Mutating a helical minibinder against a bacterial DUF86 protein

The target is a bacterial DUF86 domain-containing protein, possibly a single domain of it, with this sequence: MGNKTVVYKQKVQDNLAESRKHLLRLENAFDALGQNYTFPMSKDTFSKILSSVEHLAYSDQIIYRFSKLQDCMGAKLFRSVLLYEGENINKPFLDILNQLEAINIINVDEWFEIRDLRNEIAHEYDDDEEKAIEIINAIFKLRDELDTILRAVESLII

The starting design is an 85-residue minibinder: MSELEKKKKELEEKLEEIEDIEEQIIYYEQKAEKLLKMLANGEGDPEEVIEELYEVYKKLKKYLKYLTETSIQVEELIKEIEAEQ

Predicted complex (target, then binder):
């Protein structure tokens, strides 16, 4: 009766902690790059990034942390939220998303934008630097929605 | 060995691959955290720490791609097994 709710709350808290770590590293890497660049970046600034191992490292960190954050939220956090709410998670992922939207955790269309970007990253060749700029600019645009989702989950489980 | 048994064995092998990939990701994420702490604390040669951090994130991107690809293969294999049962 109450024991499952306590276990599921702890699981949500654990998934939030992991997600918050990825978001923090993502934001810190943007802050580090922001010392030398403005976002969204133009194509003209890309050759400057290519000449700096440090700027490349932060660019790669942005892409990795966004991808990991999206994976953690979609695969772990969202299902744990529904379990905490007492819902059945034995259903198609679209139904999970629709239910999360019904309780004001996500906007499904905005989540599909995030997932589409994650899928684009998964198919990218490592040395396509022009694509990297487009991806980083897209992540910059979408990062506030990721924070909004995490805050909604945090408010739910108080 | 039947086709179903062969697919179940392949599934087990893919699940082991996922576990191995996840162990590599954990290792390199921990290494990245250590390098980031070294930068924050002014430990070591910062140029060398930055170069190592760059190499670590290159490996993390590569392993995450492998995890994604292998996970898709597992999902497809599970669907095939369920359709044959």
């Amino acid at each position: 009766m109450g024991n499952k709710t306590v276990v599921y709350k702890q699981k949500v808290q654990d998934n939030l902690a992991e997600s918050r770590k990825h978001l923090l590293r993502l934001e810190n890497a943007f802050d580090a790059l922001g010392q030398n660049y403005t976002f969204p970046m133009s194509k003209d600034t890309f050759s400057k990034i290519l000449s700096s191992v440090e700027h490349l490292a932060y660019s790669d960190q942005i892409i990795y942390r966004f991808s990991k954050l999206q994976d953690c939220m979609g695969a772990k956090l969202f299902r744990s939220v529904l379990l905490y709410e007492g819902e059945n998670i034995n259903k198609p992922f679209l139904d999970i998303l629709n239910q999360l939207e019904a309780i004001n955790i996500i906007n499904v269309d905005e989540w599909f934008e995030i997932r589409d970007l994650r899928n684009e990253i998964a198919h990218e060749y490592d040395d396509d630097e022009e694509k990297a700029i487009e991806i980083i600019n897209a992540i910059f645009k979408l990062r506030d929605e990721l924070d909004t989702i995490l805050r909604a989950v945090e408010s739910l489980i108080i | 060995m039947s086709e179903l048994e062969k697919k179940k064995k392949e599934l087990e092998e893919k699940l082991e691959e996922i576990e191995d990939i996840e162990e590599q990701i954990i290792y390199y994420e921990q290494k990245a955290e250590k390098l980031l702490k070294m930068l924050a604390n002014g430990e070591g040669d910062p140029e060398e720490v930055i170069e190592e951090l760059y190499e670590v994130y290159k490996k993390l991107k590569k392993y995450l791609k492998y995890l994604t690809e292998t996970s898709i293969q597992v999902e497809e294999l599970i669907k095939e097994i369920e359709a044959e049962q």

Two binder helices lie against a helical face of the target. On helix 1, Glu29 packs against and hydrogen-bonds to target Tyr64, Glu33 forms salt bridges with target Arg25 and Arg65, and Leu36 rests on that same arginine at position 25. Along helix 2, Ile50, Tyr54, Tyr57, Leu60, Lys61 and Leu64 follow the target helix from Val53 to Lys68, and binder Thr68 hydrogen-bonds to target Arg118.

Every structure and outcome here is a computed prediction of the interface, and none is a laboratory measurement. All mutations are in the binder. Each variant is built on and compared with the incumbent, the best design so far.

L36K together with Y54R is predicted to destabilize the complex. Leu36 lay against target Arg25, and Tyr54 covered target Val53, Leu56 and Ala57. The binder adopts a different pose, in which neither new side chain holds a steady contact. A lysine beside the target's arginine could be repelled, but the two mutations cannot be judged separately here.

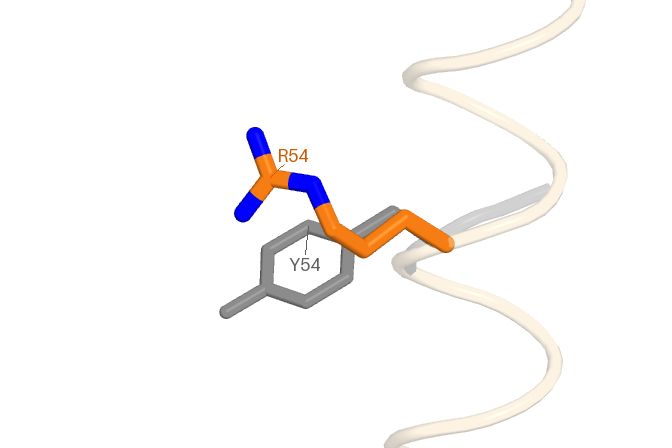
Y54R with the old binder laid onto the new pose, the old side chain gray and the new one orange; target residues, blue in close-ups, are too distant to be drawn. Only one of the repeated predictions is pictured each time, with dashes for its possible hydrogen bonds; the text counts only contacts that most of the models share.

Y57R is predicted to bind more weakly. Tyr57 packs against target Asp60, Gln61 and Tyr64 and hydrogen-bonds to Gln61 and Arg65. In a different pose, the arginine lies on target Leu56, Ala57 and Asp60, with a hydrogen bond to the Leu56 backbone and a salt bridge to Asp60. These apparently do not make up for the ring's broad packing.

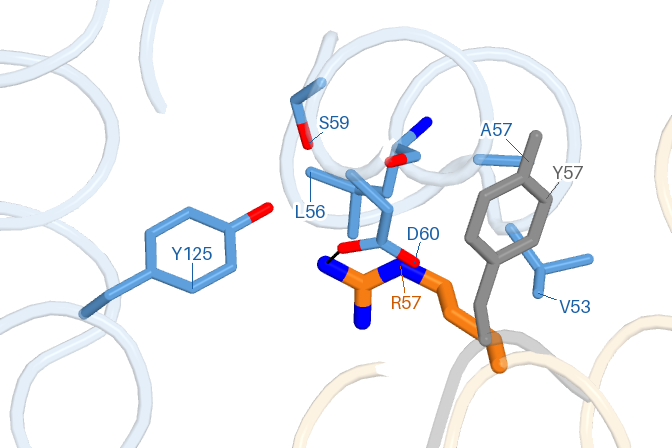
Y57R near target Leu56, Ala57 and Asp60, with the old binder laid onto the new pose.

K61Y is predicted to be deleterious. Lys61 lies against target Asp60 and pairs with its charge, whereas the tyrosine finds no stable partner and the binder docks differently. The lost salt bridge may help hold helix 2 in register.

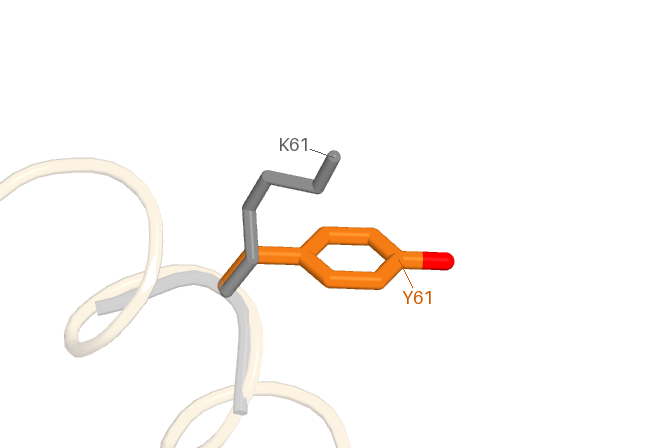
K61Y with the old binder laid onto the new pose and no target residue near enough to draw.

L39A is predicted to destabilize the complex severely. Leu39, on helix 1, only grazes target Tyr58, and alanine makes no lasting contact. So light a touch does not readily explain so large a loss, although the leucine might also support the binder's own fold.

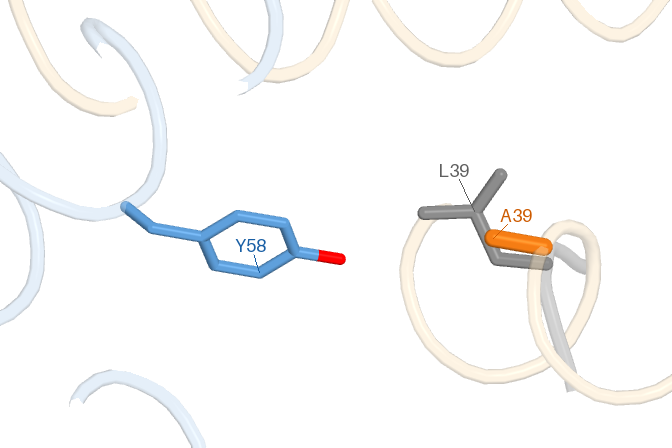
L39A beside target Tyr58.

With L60E, the design is predicted to bind far more weakly. Leu60 packs on the ring of target Tyr64, and with glutamate in its place no reliable pose emerges. Burying a carboxylate against an aromatic ring would be costly, which suggests that this position needs a nonpolar side chain.

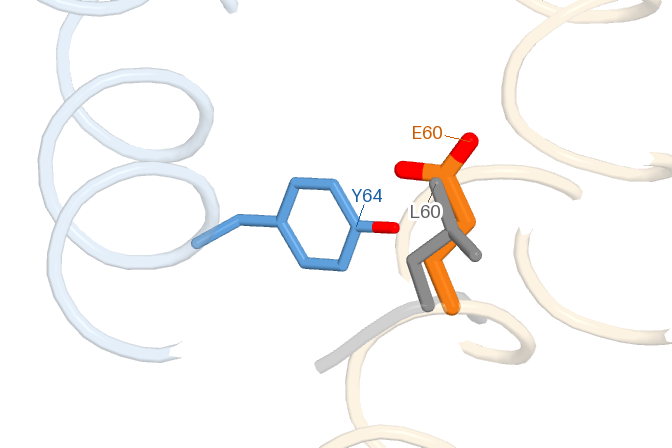
L60E beside target Tyr64.

Y66W is predicted to be strongly deleterious. Neither the tyrosine nor the tryptophan at this helix 2 position touches the target consistently, so the contacts leave the result unexplained.

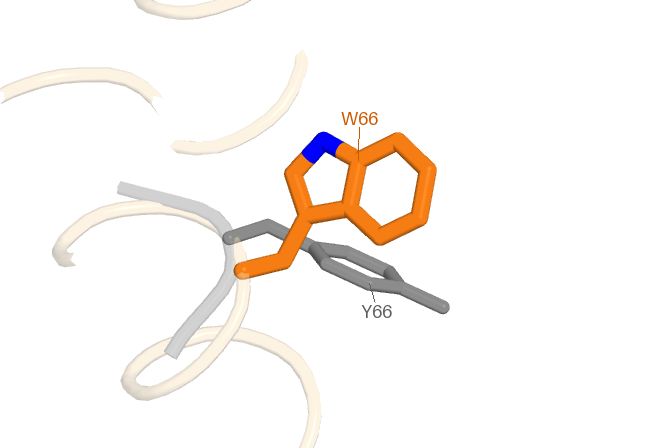
Y66W, with no target residue close enough to be drawn.

The variant combining E33P and L39T is predicted to bind more weakly. The salt bridges from Glu33 to target Arg25 and Arg65 disappear, as does the light touch of Leu39 on target Tyr58, and the pose changes. Proline removes a charge and tends to disrupt a helix, while threonine is a poorer helix former than leucine. Either could contribute.

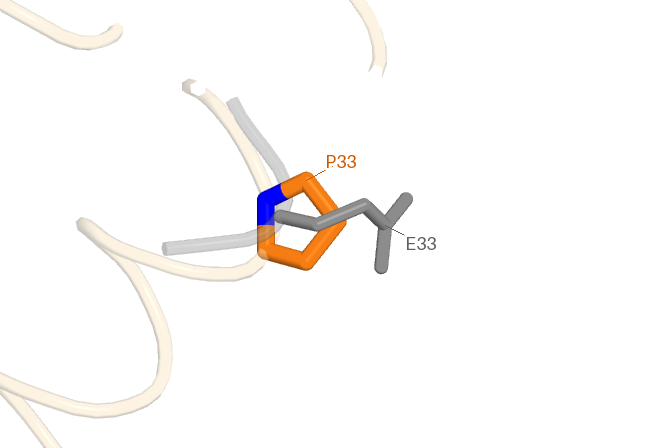
E33P with the old binder laid onto the new pose and no target residue within drawing range.

Pairing L36N with K61F is predicted to destabilize the complex. Leu36 packed on target Arg25 and Lys61 paired with target Asp60, but in the resulting pose neither replacement engages the target steadily. Nonpolar packing and a charge pair are lost together, so their shares are unknown. The starting design remains the incumbent.

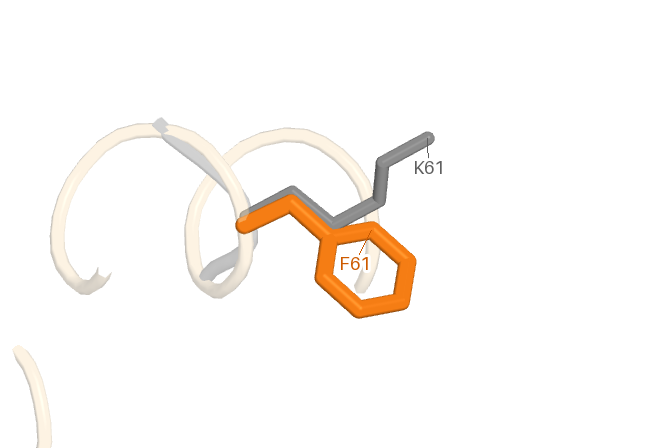
K61F with the old binder laid onto the new pose, showing no target residue because none is close enough.

P46R is predicted to stabilize the complex. Pro46, near the start of helix 2, has no steady contact with the target, while arginine reaches target Glu54 and forms a salt bridge. The long, positive side chain probably helps by adding a charge pair at the rim of the interface. This variant becomes the incumbent, and Arg46 is carried forward.

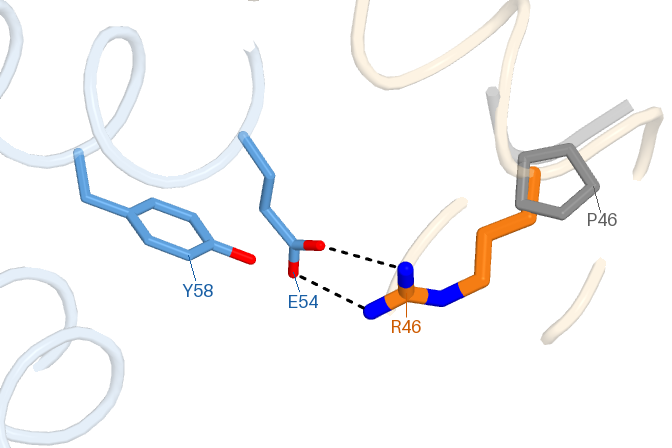
P46R with target Glu54 and Tyr58.

Y57L with L64I is predicted to bind much more weakly. In a different pose, Leu57 sits on target Leu56 and Ala57, without the tyrosine's packing on Asp60, Gln61 and Tyr64 or its hydrogen bonds. Ile64 still meets target Tyr64 but lacks the leucine's contacts with Ser67 and Lys68. Losing the ring is a plausible cause, though the paired mutations leave that unproven.

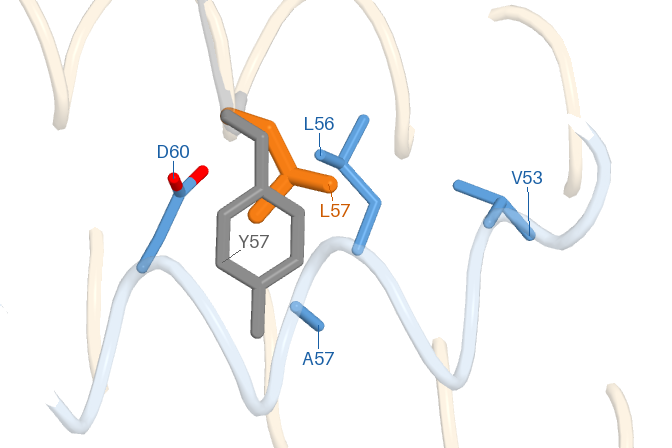
Y57L near target Val53, Leu56, Ala57 and Asp60, with the old binder laid onto the new pose.

Y57F is predicted to be neutral. Phenylalanine keeps the packing on target Asp60, Gln61 and Tyr64 and gives up the hydrogen bonds to Gln61 and Arg65. Since only the hydroxyl is removed, the ring appears to be what matters. The incumbent keeps Tyr57.

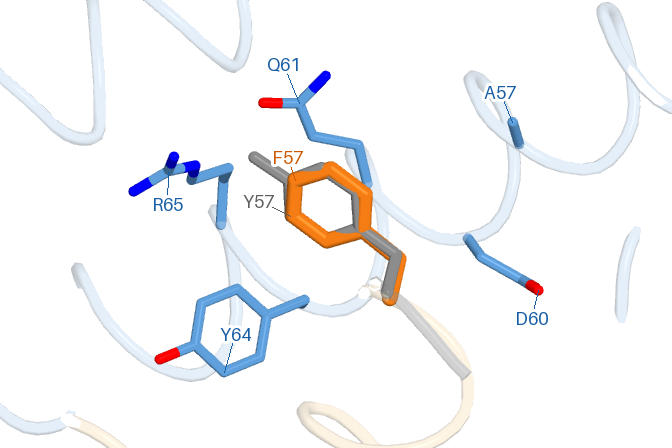
Y57F among target Ala57, Asp60, Gln61, Tyr64 and Arg65.

K61F, now on its own, is predicted to destabilize the complex greatly. The phenylalanine packs on target Asp60, Ile63, Ile121 and Tyr125, but the salt bridge to Asp60 is gone, and binder Leu64 loses contact with target Ser67. The ring touches more of the target than lysine does, yet that seems a poor exchange for a positive charge beside an aspartate.

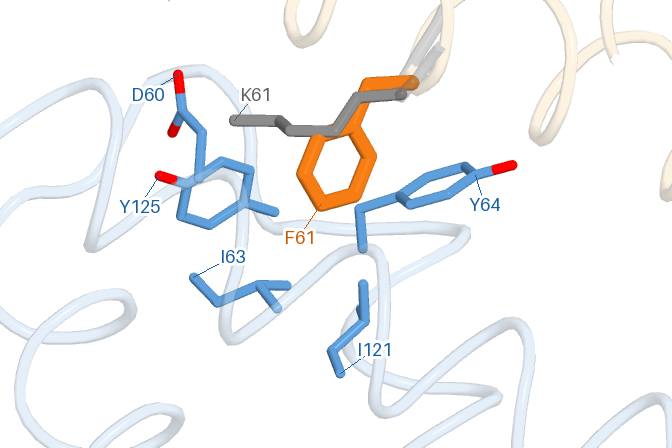
K61F among target Asp60, Ile63, Tyr64, Ile121 and Tyr125.

Y57R, tried again with Arg46 present, is predicted to be strongly deleterious. The arginine trades the tyrosine's contacts with target Gln61, Tyr64 and Arg65 for packing on Leu56 and salt bridges to Asp60 and Glu129, and the pose shifts. Binder Glu29 loses its hydrogen bond to target Tyr64 and takes over target Arg65 from binder Glu33, while binder Leu36 moves from target Arg25 to Glu54 and Ala57. The target's acids may be drawing the arginine away from where the ring sits, displacing helix 1 as well.

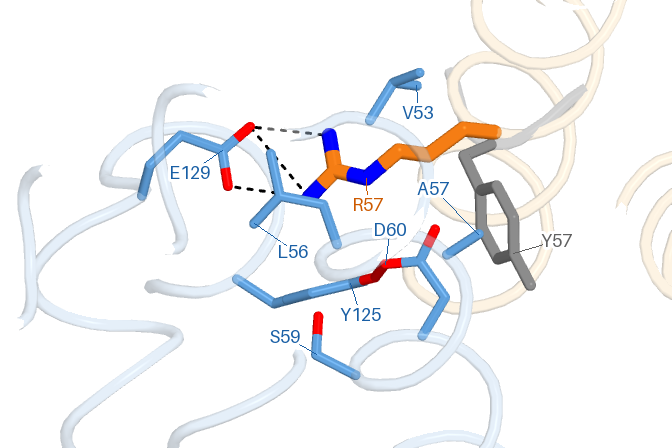
Y57R near target Leu56, Asp60, Tyr125 and Glu129, with the old binder laid onto the new pose.

Y54R combined with L64V is predicted to leave binding about the same. Arg54 keeps the tyrosine's packing on target Val53, Leu56 and Ala57 and adds a salt bridge to Asp60, and Val64 keeps the leucine's contacts with target Tyr64, Ser67 and Lys68. Binder Glu22 and Ile25 pick up target Lys68, but Glu22 also nears the like charge of target Asp71, and binder Thr68 loses its hydrogen bond to target Arg118. Gains and losses may cancel. Arginine can evidently fit at position 54, so it need not explain the earlier result with L36K. Neither mutation is kept.

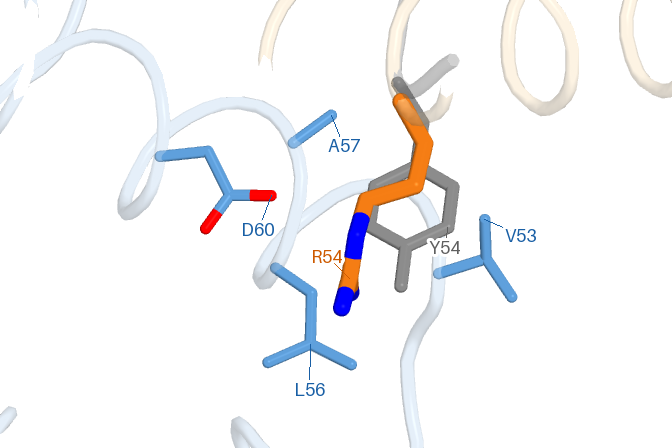
Y54R with target Val53, Leu56, Ala57 and Asp60.

The variant carrying E33D and I50A is predicted to bind more tightly. Asp33 retains the salt bridges to target Arg25 and Arg65 and adds one to Lys21. Ala50 stays against target Glu54 but lacks the isoleucine's contact with Val53. Elsewhere, binder Glu29 gains a salt bridge to target Arg65, binder Leu53 meets target Ala57, and binder Leu36 moves from target Arg25 to Gln61, which loses its hydrogen bond from binder Tyr57. The shorter side chains may let the helices settle more snugly, but neither can be credited alone. Both join Arg46 in the new incumbent.

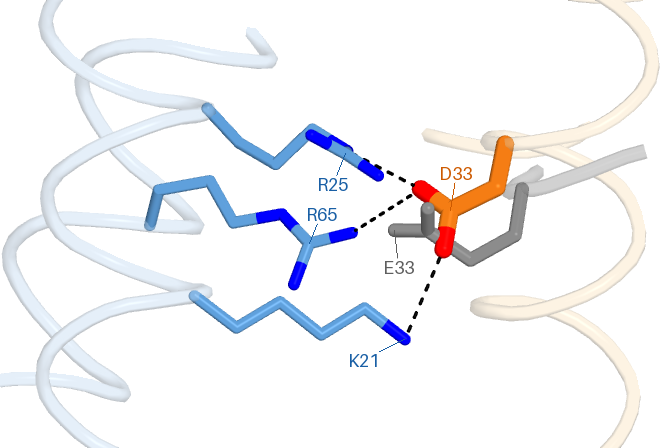
E33D with target Lys21, Arg25 and Arg65.

E23A together with K61F is predicted to bind far more weakly. Position 23, on helix 1, has no steady target contact before or after. In this incumbent Lys61 pairs with both Asp60 and Asp126 of the target, and phenylalanine replaces those salt bridges with packing on Asp60, Ile63, Tyr64 and Tyr125. Given how K61F fared alone, it is the likelier cause.

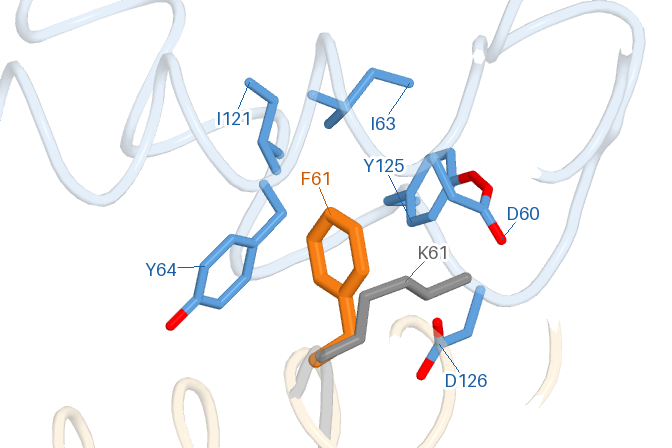
K61F with target Asp60, Ile63, Tyr64, Ile121, Tyr125 and Asp126.

K61R is predicted to be neutral. Arginine preserves the salt bridges to target Asp60 and Asp126 and adds packing on Ile63, Tyr64 and Tyr125. It covers much the same surface as phenylalanine without the predicted penalty, which points to charge as the important feature. Lys61 stays in the incumbent.

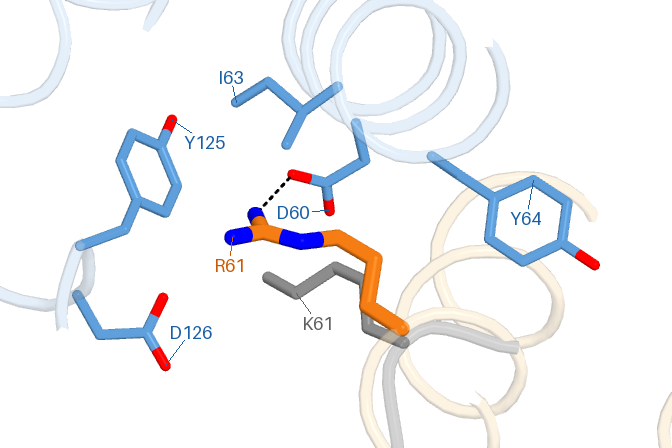
K61R with target Asp60, Ile63, Tyr64, Tyr125 and Asp126.

E29Q with L36M is predicted to make little difference to the stability of the complex. Gln29 still packs against and hydrogen-bonds to target Tyr64, but lacks the glutamate's salt bridges to Arg65 and Lys68. Met36 extends the leucine's packing on target Gln61 to Asn28 and Tyr58. Binder Asp33 loses target Lys21 while packing on Arg25, and binder Tyr57 regains its hydrogen bond to target Gln61. Added packing may offset the lost charge pairs, and the incumbent is unchanged.

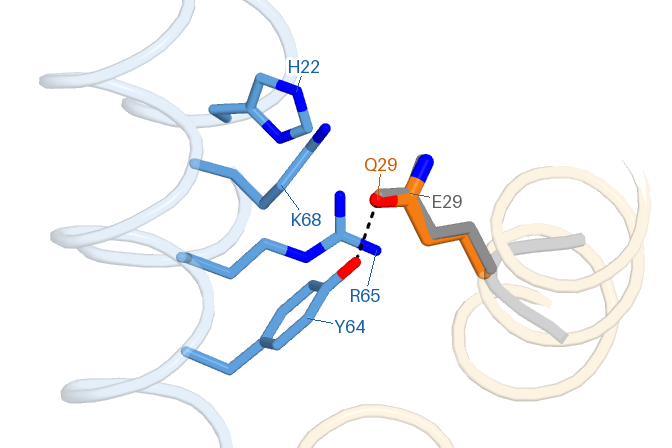
E29Q with target His22, Tyr64, Arg65 and Lys68.

The best design overall carries E33D, P46R and I50A. It is predicted to bind much more tightly than the starting design, with a confidently modelled interface. Its sequence is: MSELEKKKKELEEKLEEIEDIEEQIIYYEQKADKLLKMLANGEGDREEVAEELYEVYKKLKKYLKYLTETSIQVEELIKEIEAEQ

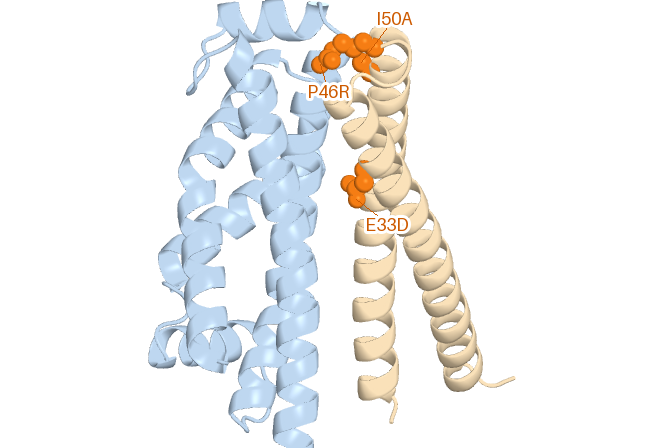
The whole final complex, with the target pale blue, the binder pale orange and the side chains that differ from the start as orange spheres.

Against this target, the predictions favor aromatic and nonpolar packing flanked by matched charges. At the center, binder position 57 wants an aromatic ring, tyrosine or phenylalanine, against target Asp60, Gln61 and Tyr64, and position 60 wants a nonpolar side chain such as leucine on target Tyr64. Position 54 covers target Val53, Leu56 and Ala57, and position 64 covers target Tyr64, Ser67 and Lys68. Tyrosine and leucine serve there, with arginine and valine tolerated as a pair.

Around this center, the predictions favor lysine or arginine at binder position 61 for target Asp60 and Asp126, and arginine at 46 for target Glu54. An acid at 33 suits the target's basic patch of Lys21, Arg25 and Arg65, with aspartate favored in combination with alanine at 50. Glutamate at 29 and leucine at 36 complete the main helix 1 contacts, and glutamine and methionine do about as well together.

The substitutions to avoid, by these predictions, are an aromatic at 61, arginine at 57 and glutamate at 60, even where they bring new contacts. Proline at 33, lysine or asparagine at 36 and leucine at 57 are also suspect, though each was seen only alongside another mutation. Binder Leu39 and Tyr66 are best retained, since replacing them is predicted to be costly despite their having little or no contact with the target.